Scientist: The target is lipid A deacylase, with this sequence: MKKLQLATNLVIPTLISLASPMLHAQPVQSSTTALYLQYGSAEHGTDSWAGGIMLPWNWSYALGPGRMTGYWDLSLSRWSSDYQGGNRSTWVLGAQPTLRWRPAQGLSPWFLQAGLGLSYATNHRYISDHKEFSTRYNFASHIGIGYLFGEQLKNEISLRFEHQSNAGIKRPNPGENFLQLRYARHF

The starting minibinder is: DDDDDIDDFLERFKKTAEERMEKLLDALKSGDLNFSPDDAIDNIEIIFFYYILFGGGEEFDRLMNFLA

The predicted pose of the binder on its target:
């Protein structure tokens, strides 16, 4: 019990601490909270609508010709699948720590990002006529590219590819792959 | 569903991850690397989450030492 609590208390702060290098220039309002709306499409007619919040880390790191930042991506998604002649809705909570890289030392409106986290189907396992997930907890990962625009670059649009599966913990585990379009507004 | 028990999920993950890391190490040593892109994604996820959750272990350390 104490070893587990110590590991948890050390791993999370240590990861945050390692992401806090000695920064000279950063950050002037470069990282702000955002709310988003997102649509995704998967194979066999499954789609999703999602909304969520992007909670920025207070961390910035120069990497090559660009700059890395990060945020917590907290989401609620409705996955809509065809099942037994009707529509099945699966409501999925998600939390993905996400790393974002912007070229031109963080000044480019373009960004690349990747995240890896967990999801939880709150009402029941995802099932369609073509796929059955065996667990309500699943891993979620994504890569994405996006563009910041508008006044003070407070708007963003991104294209994301997200994979969810339980990594073989329980079968069947066919996984699901979404191509997603997101609009986010920073405040 | 009994899928709501996070402790059971983590226990299963730990066991599965350790087994998959050992199988991956054996495949790397033998050069027999035949797995799909989805399997590759899952292996990367398992390695990363295993380190975050458990800080390492014998199977993880052997795999990382081989890759170094």
């Amino acid at each position: 019990m104490k070893k587990l609590q110590l590991a948890t208390n050390l791993v999370i702060p240590t990861l945050i601490s390692l992401a806090s290098p000695m920064l000279h220039a950063q950050p002037v309002q470069s990282s702000t909270t955002a709310l988003y709306l997102q649509y995704g499409s998967a194979e066999h007619g499954t789609d999703s609508w999602a909304g969520g919040i992007m909670l920025p880390w207070n961390w910035s790191y120069a990497l090559g010709p660009g700059r890395m930042t990060g945020y917590w991506d907290l989401s609620l998604s409705r996955w809509s699948s065809d099942y037994q002649g009707g529509n099945r809705s699966t409501w999925v909570l998600g939390a993905q720590p996400t790393l974002r890289w912007r070229p031109a030392q963080g000044l480019s409106p373009w960004f690349l990002q990747a995240g890896l986290g967990l999801s939880y189907a709150t009402n029941h396992r995802y099932i369609s006529d073509h796929k059955e997930f065996s667990t309500r907890y699943n891993f979620a990962s994504h890569i994405g590219i996006g563009y910041l625009f508008g006044e003070q670059l407070k708007n963003e649009i991104s294209l994301r590819f997200e994979h969810q599966s339980n990594a073989g913990i329980k079968r069947p585990n066919p996984g699901e792959n979404f191509l997603q379009l997101r609009y986010a507004r920073h405040f | 569903d009994d899928d709501d028990d996070i402790d059971d999920f983590l226990e299963r993950f730990k066991k599965t991850a350790e087994e998959r890391m050992e199988k991956l190490l054996d495949a790397l040593k033998s050069g027999d690397l035949n797995f799909s892109p989805d399997d590759a994604i899952d292996n990367i996820e398992i390695i990363f989450f295993y380190y975050i959750l458990f800080g390492g272990g014998e199977e993880f350390d052997r795999l990382m030492n081989f890759l170094a």

All structures and binding outcomes here are computed predictions, not measurements.

What is the net effect on binding of changing the binder's I to K at position 46?

Colleague: A predicted net loss, so I46 stays in helix 2. Neither design settles into a reliable position on the target, so there are no contacts to explain why the charged side chain fares worse than the hydrophobic one.

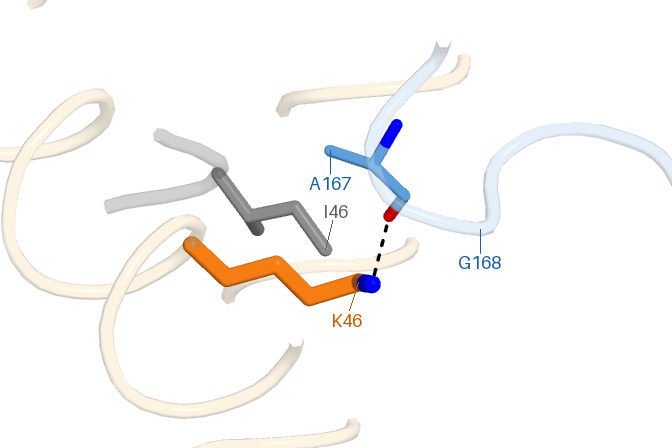
I to K at position 46, with the old side chain in gray, the new one in orange, and target A167 and G168 in blue. In every panel, a dashed line is a polar contact in that particular model; the text goes by what most predictions agree on, which may be fewer bonds.

Scientist: Would I to F at position 6, D to L at 38 and D to E at 42 be worth keeping together?

Colleague: Yes, predicted binding improves, making this the best design so far. The binder now has a defined placement. Its F6, in helix 1, rests against target Y137. In helix 2, L38 grazes target H163 and N177, and E42 hydrogen bonds to target S165. Aromatic packing, one less charge and glutamate's longer reach could each help, but their effects can't be separated.

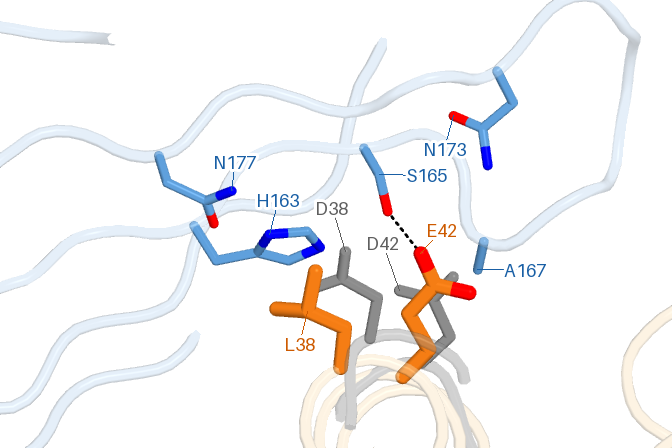
D to E at position 42 and D to L at 38, with target H163, S165, A167, N173 and N177.

Scientist: Give me a call on L to F at position 53: keep, cut or indifferent?

Colleague: Keep; modelled binding improves. Leucine at this helix 2 position has no lasting contact, whereas the larger phenylalanine just reaches target L118. The binder also shifts, bringing its R12 against target K170 despite their like charges. The ring may extend the hydrophobic interface, though so light a touch may not explain the whole gain.

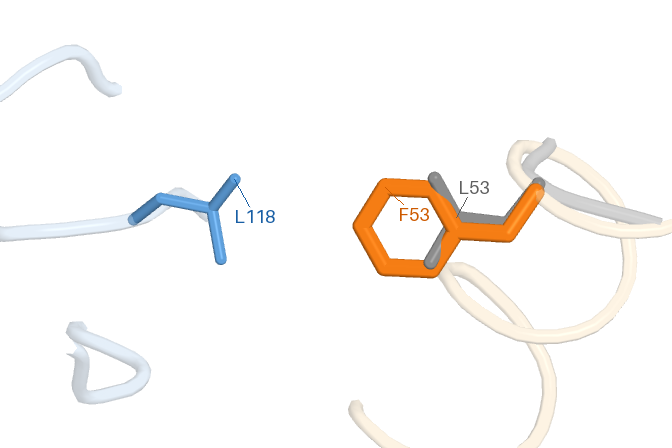
L to F at position 53 beside target L118, with the old binder overlaid on the new pose.

Scientist: Do L to P at position 24, E to N at 42 and L to V at 67 make this a better binder?

Colleague: No, a worse one in the prediction, so all three are dropped. Binder N42 loses the hydrogen bond to target S165. Position 24 makes no stable contact either way, but proline could disrupt helix 1. The binder moves and finds new contacts, including packing and backbone hydrogen bonding between V67 in helix 3 and target W57 and W72, which apparently don't compensate.

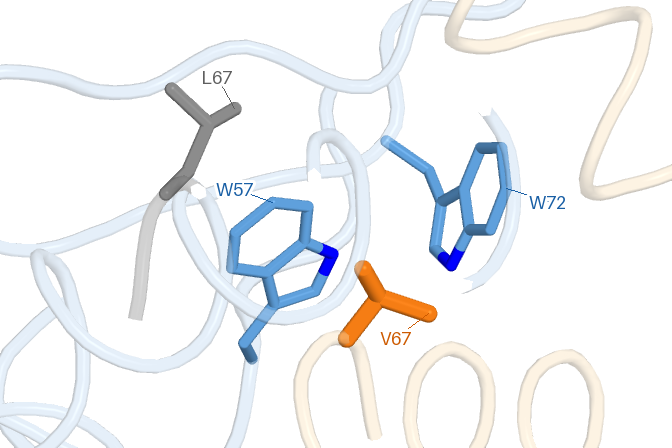
L to V at position 67 with target W57 and W72, the old binder overlaid on the new pose.

Scientist: How would you sort L to K at position 33: stronger binder, weaker binder or no change?

Colleague: Essentially no predicted change, so L33 stays. This binder loop position doesn't engage the target with either side chain, which may be why it tolerates a charge. The pose shifts and binder R12 stops packing against target K170, at no evident cost.

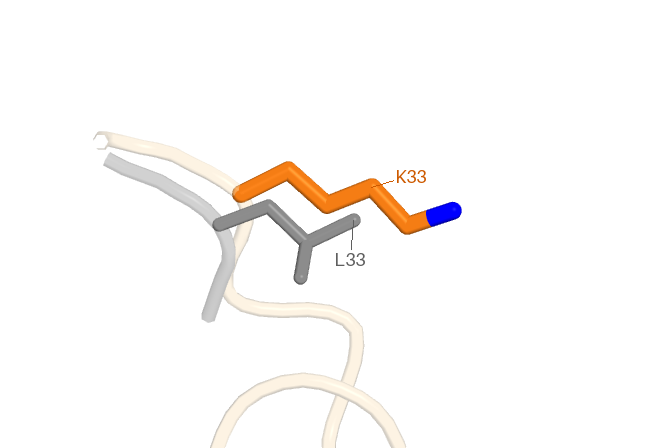
L to K at position 33, with the old binder overlaid on the new pose and no target residue nearby.

Scientist: How does I to L at position 44 alter recognition of the target?

Colleague: Computed recognition is about the same, and the edit isn't kept. In helix 2, I44 skims target L116, a contact leucine doesn't maintain. Binder E45 gains packing against target F139, while binder R12 loses its packing against target K170. These exchanges may cancel out.

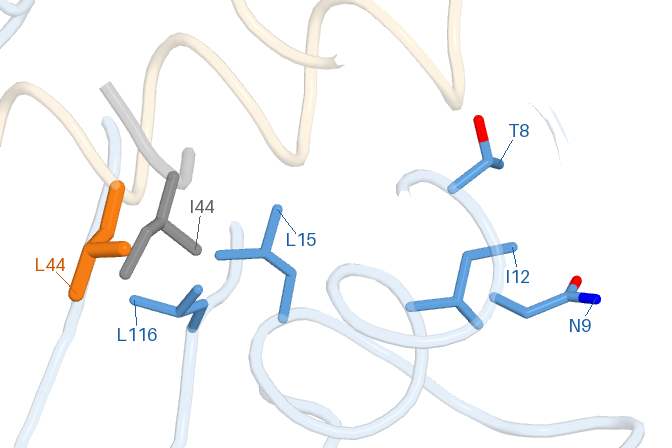
I to L at position 44, with target T8, N9, I12, L15 and L116.

Scientist: What is the net effect of giving the best design so far M to S at position 64?

Colleague: A net loss in predicted binding, so M64 remains. Neither residue holds a contact with the target, so the contacts don't explain it, though the pose shifts. Possibly methionine helps hold helix 3 against the rest of the binder in a way small, polar serine can't.

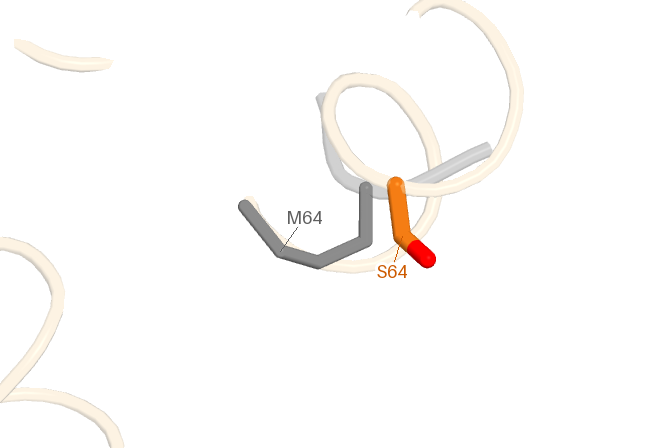
M to S at position 64, with the old binder overlaid on the new pose and no target residue nearby.

Scientist: If we adopted L to F at position 38, N to I at 43 and I to V at 52, would they be worth keeping?

Colleague: Not especially; expected binding barely changes, and these helix 2 edits are left behind. Binder L38 by now packs against target H163, and the bulkier phenylalanine loses that contact. Positions 43 and 52 have no persistent partner on the target before or after. Binder E42 gains packing against target A167, perhaps offsetting the loss.

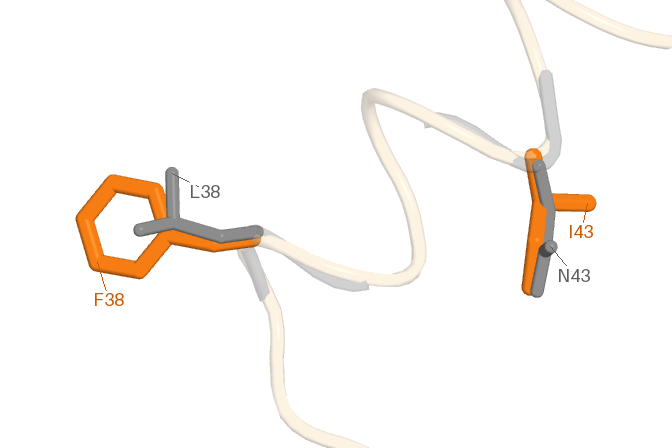
L to F at position 38 and N to I at 43, with the old binder overlaid on the new pose and no target residue nearby.

Scientist: Keep, cut or indifferent on F to Y at position 49?

Colleague: Cut; predicted binding worsens. F49, in helix 2, lies on a nonpolar patch formed by target L116, G117, L118 and F139. Tyrosine adds hydrogen bonds to the target backbone at G117 and A140, but loses L118. The binder shifts, and its R12 and L38 lose their packing against target K170 and H163, respectively. Accommodating the hydroxyl seems to cost more than the new bonds return.

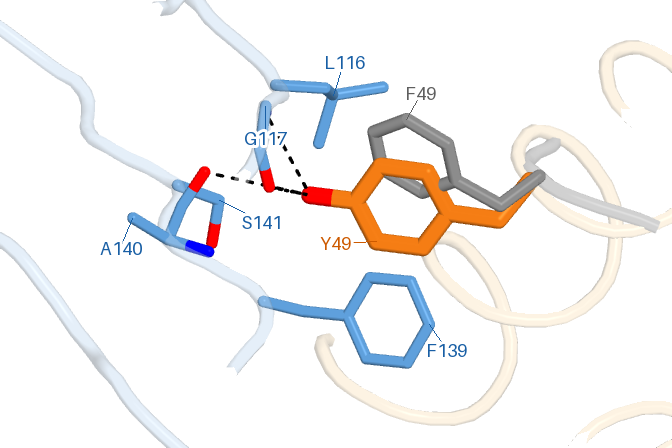
F to Y at position 49 with target L116, G117, F139, A140 and S141, the old binder overlaid on the new pose.

Scientist: Does F to L at position 13 make this a better binder?

Colleague: Yes, it is predicted to, and the edit carries forward. In helix 1, F13 contacts target F139 and I169, while leucine keeps only F139. As the pose adjusts, however, binder E42 meets target A167, and binder E45 meets target L116 and F139. The smaller side chain may let helix 2 settle more closely.

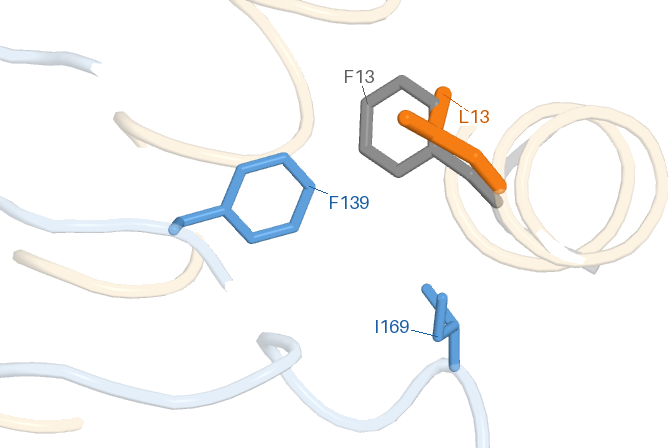
F to L at position 13, with target F139 and I169.

Scientist: Sort this variant as stronger, weaker or unchanged: F to I at position 6, T to N at 16 and L to F at 67.

Colleague: Far weaker, by prediction, so none is kept. In helix 1, positions 6 and 16 still touch target Y137 and I169, respectively, while position 67 loses a faint contact with target T8. The binder moves: its E42 loses a hydrogen bond to target H163, and its R12 gains one to the backbone of target I169. Removing the ring at position 6 could matter, but no edit is isolated, and the contacts don't clearly explain so large a drop.

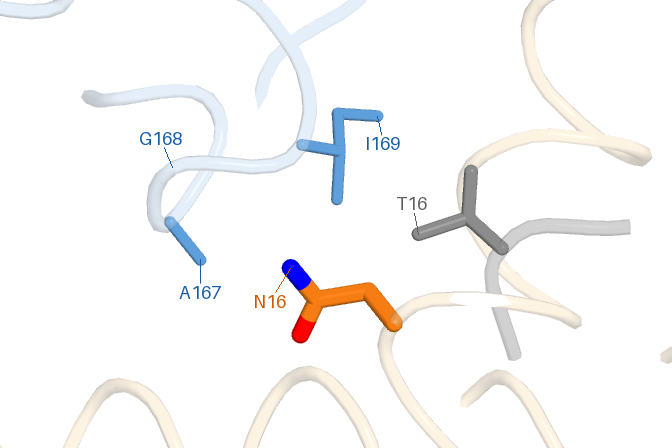
T to N at position 16, with target A167, G168 and I169.

Scientist: How does recognition change with D to S at position 5, D to N at 32 and I to L at 46?

Colleague: Modelled recognition improves, and all three join the best design so far. Binder L46 keeps isoleucine's contact with target A167 and adds F139, perhaps because its branching fits better. In the binder's loops, position 5 still brushes target Y137, position 32 remains unengaged, and D3 gains packing against target R136 as the pose shifts. Removing two negative charges from an acidic binder might also contribute, so the credit belongs to the set.

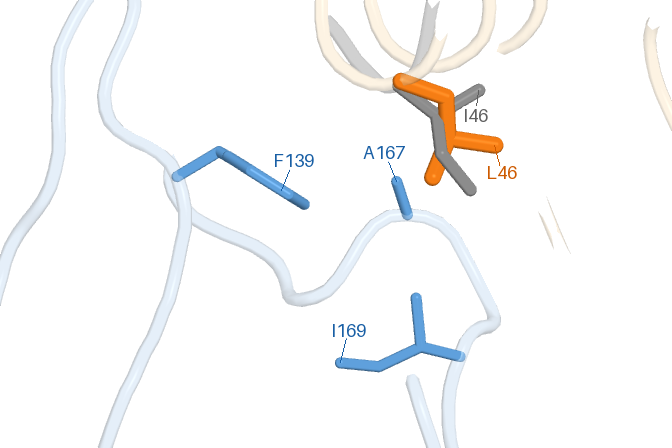
I to L at position 46, with target F139, A167 and I169.

Scientist: What is the net effect of E to K at position 11?

Colleague: No net effect is predicted, so E11 stays. This helix 1 position has no regular contact with the target under either charge, which probably explains the tolerance. A shift brings binder F48 against target L15 without apparent benefit.

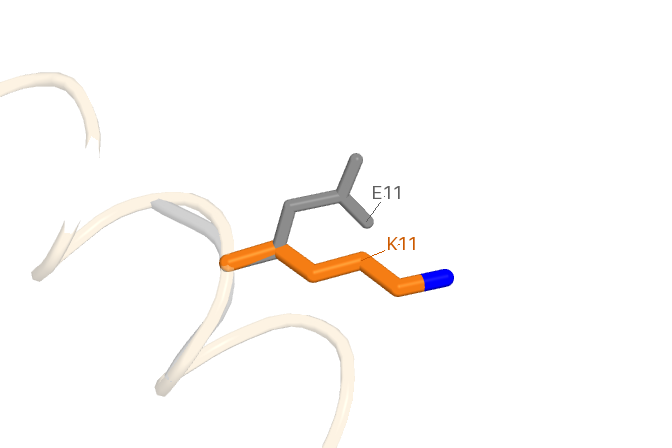
E to K at position 11, with the old binder overlaid on the new pose and no target residue nearby.

Scientist: Would S to Q at position 5, L to Y at 38 and F to D at 49 be worth adopting?

Colleague: No, predicted binding declines sharply, and the variant is discarded. The binder can no longer be placed reliably. Before the edits, its S5 brushes target Y137, L38 rests on target H163, and F49 covers the nonpolar patch. Aspartate at 49 is the likeliest culprit, since burying a charge there would be costly, but the other edits may contribute.

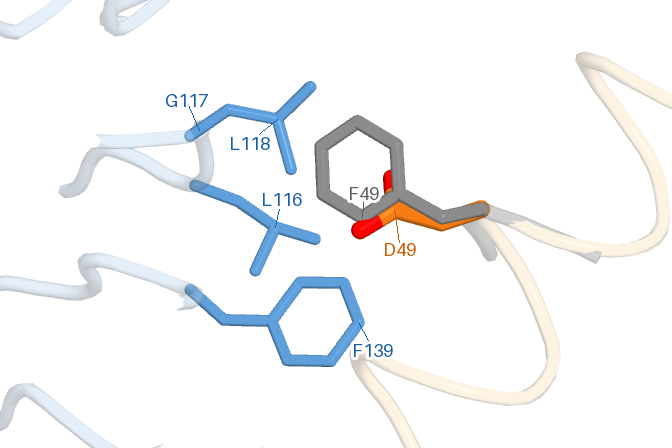
F to D at position 49 with target L116, G117, L118 and F139, the variant overlaid on the earlier design's pose.

Scientist: What's your call on F to Y at position 60?

Colleague: Indifferent; computed binding is flat, and F60 stays. Neither ring at this helix 3 position keeps contact with the target, so the added hydroxyl presumably has little to affect at the interface.

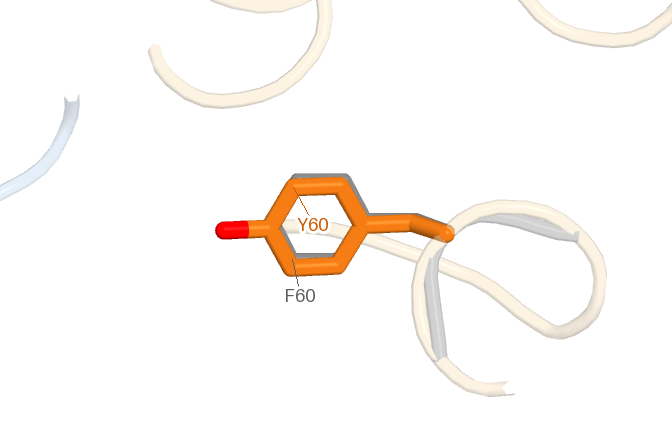
F to Y at position 60, with the old binder overlaid on the new pose and no target residue nearby.

Scientist: Which design is best overall?

Colleague: The one whose retained edits give S5, F6, L13, N32, L38, E42, L46 and F53. It is predicted to bind far better than the start, with a confidently modelled interface. Its sequence is: DDDDSFDDFLERLKKTAEERMEKLLDALKSGNLNFSPLDAIENIELIFFYYIFFGGGEEFDRLMNFLA

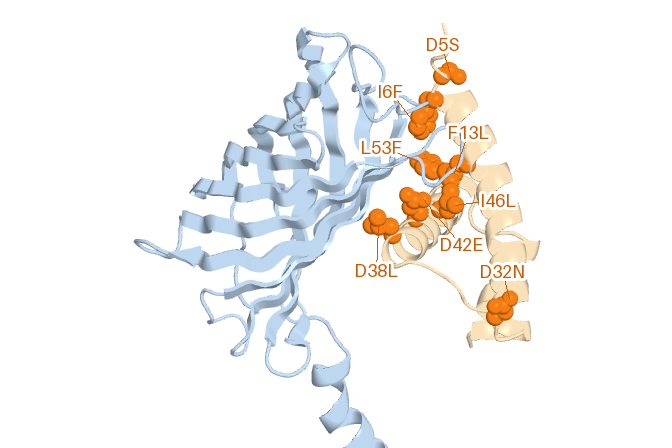
The final complex, with the target in pale blue, the binder in pale orange, and side chains that differ from the start as orange spheres.

Scientist: So what does this target want from a binder?

Colleague: The predictions favor a hydrophobic face against the target's strands. From helix 2, F49 covers target L116, G117, L118 and F139, flanked by binder F48, F53 and L46. From helix 1, F6 and F9 meet target Y137, with F9 also reaching target L118, F139 and I169. Binder R12 and T16 also lie against I169. Bigger isn't always better: leucine is favored over phenylalanine at 13 and is enough at 38.

Polar contacts border that face. Binder E42 hydrogen bonds to target H163 and S165, binder E45 to target S141, and binder R20 to the backbone of target A167. Binder D3 and D4 form salt bridges with target R136 and K170, respectively. Many of these positions are never edited, so their roles rest on the modelled structure alone.

The predictions argue against a hydroxyl at 49, lysine at 46 and serine at 64. Less certainly, because these come with other edits, they also disfavor a charge at 49, a shorter, neutral side chain at 42, losing the ring at 6 and proline within helix 1.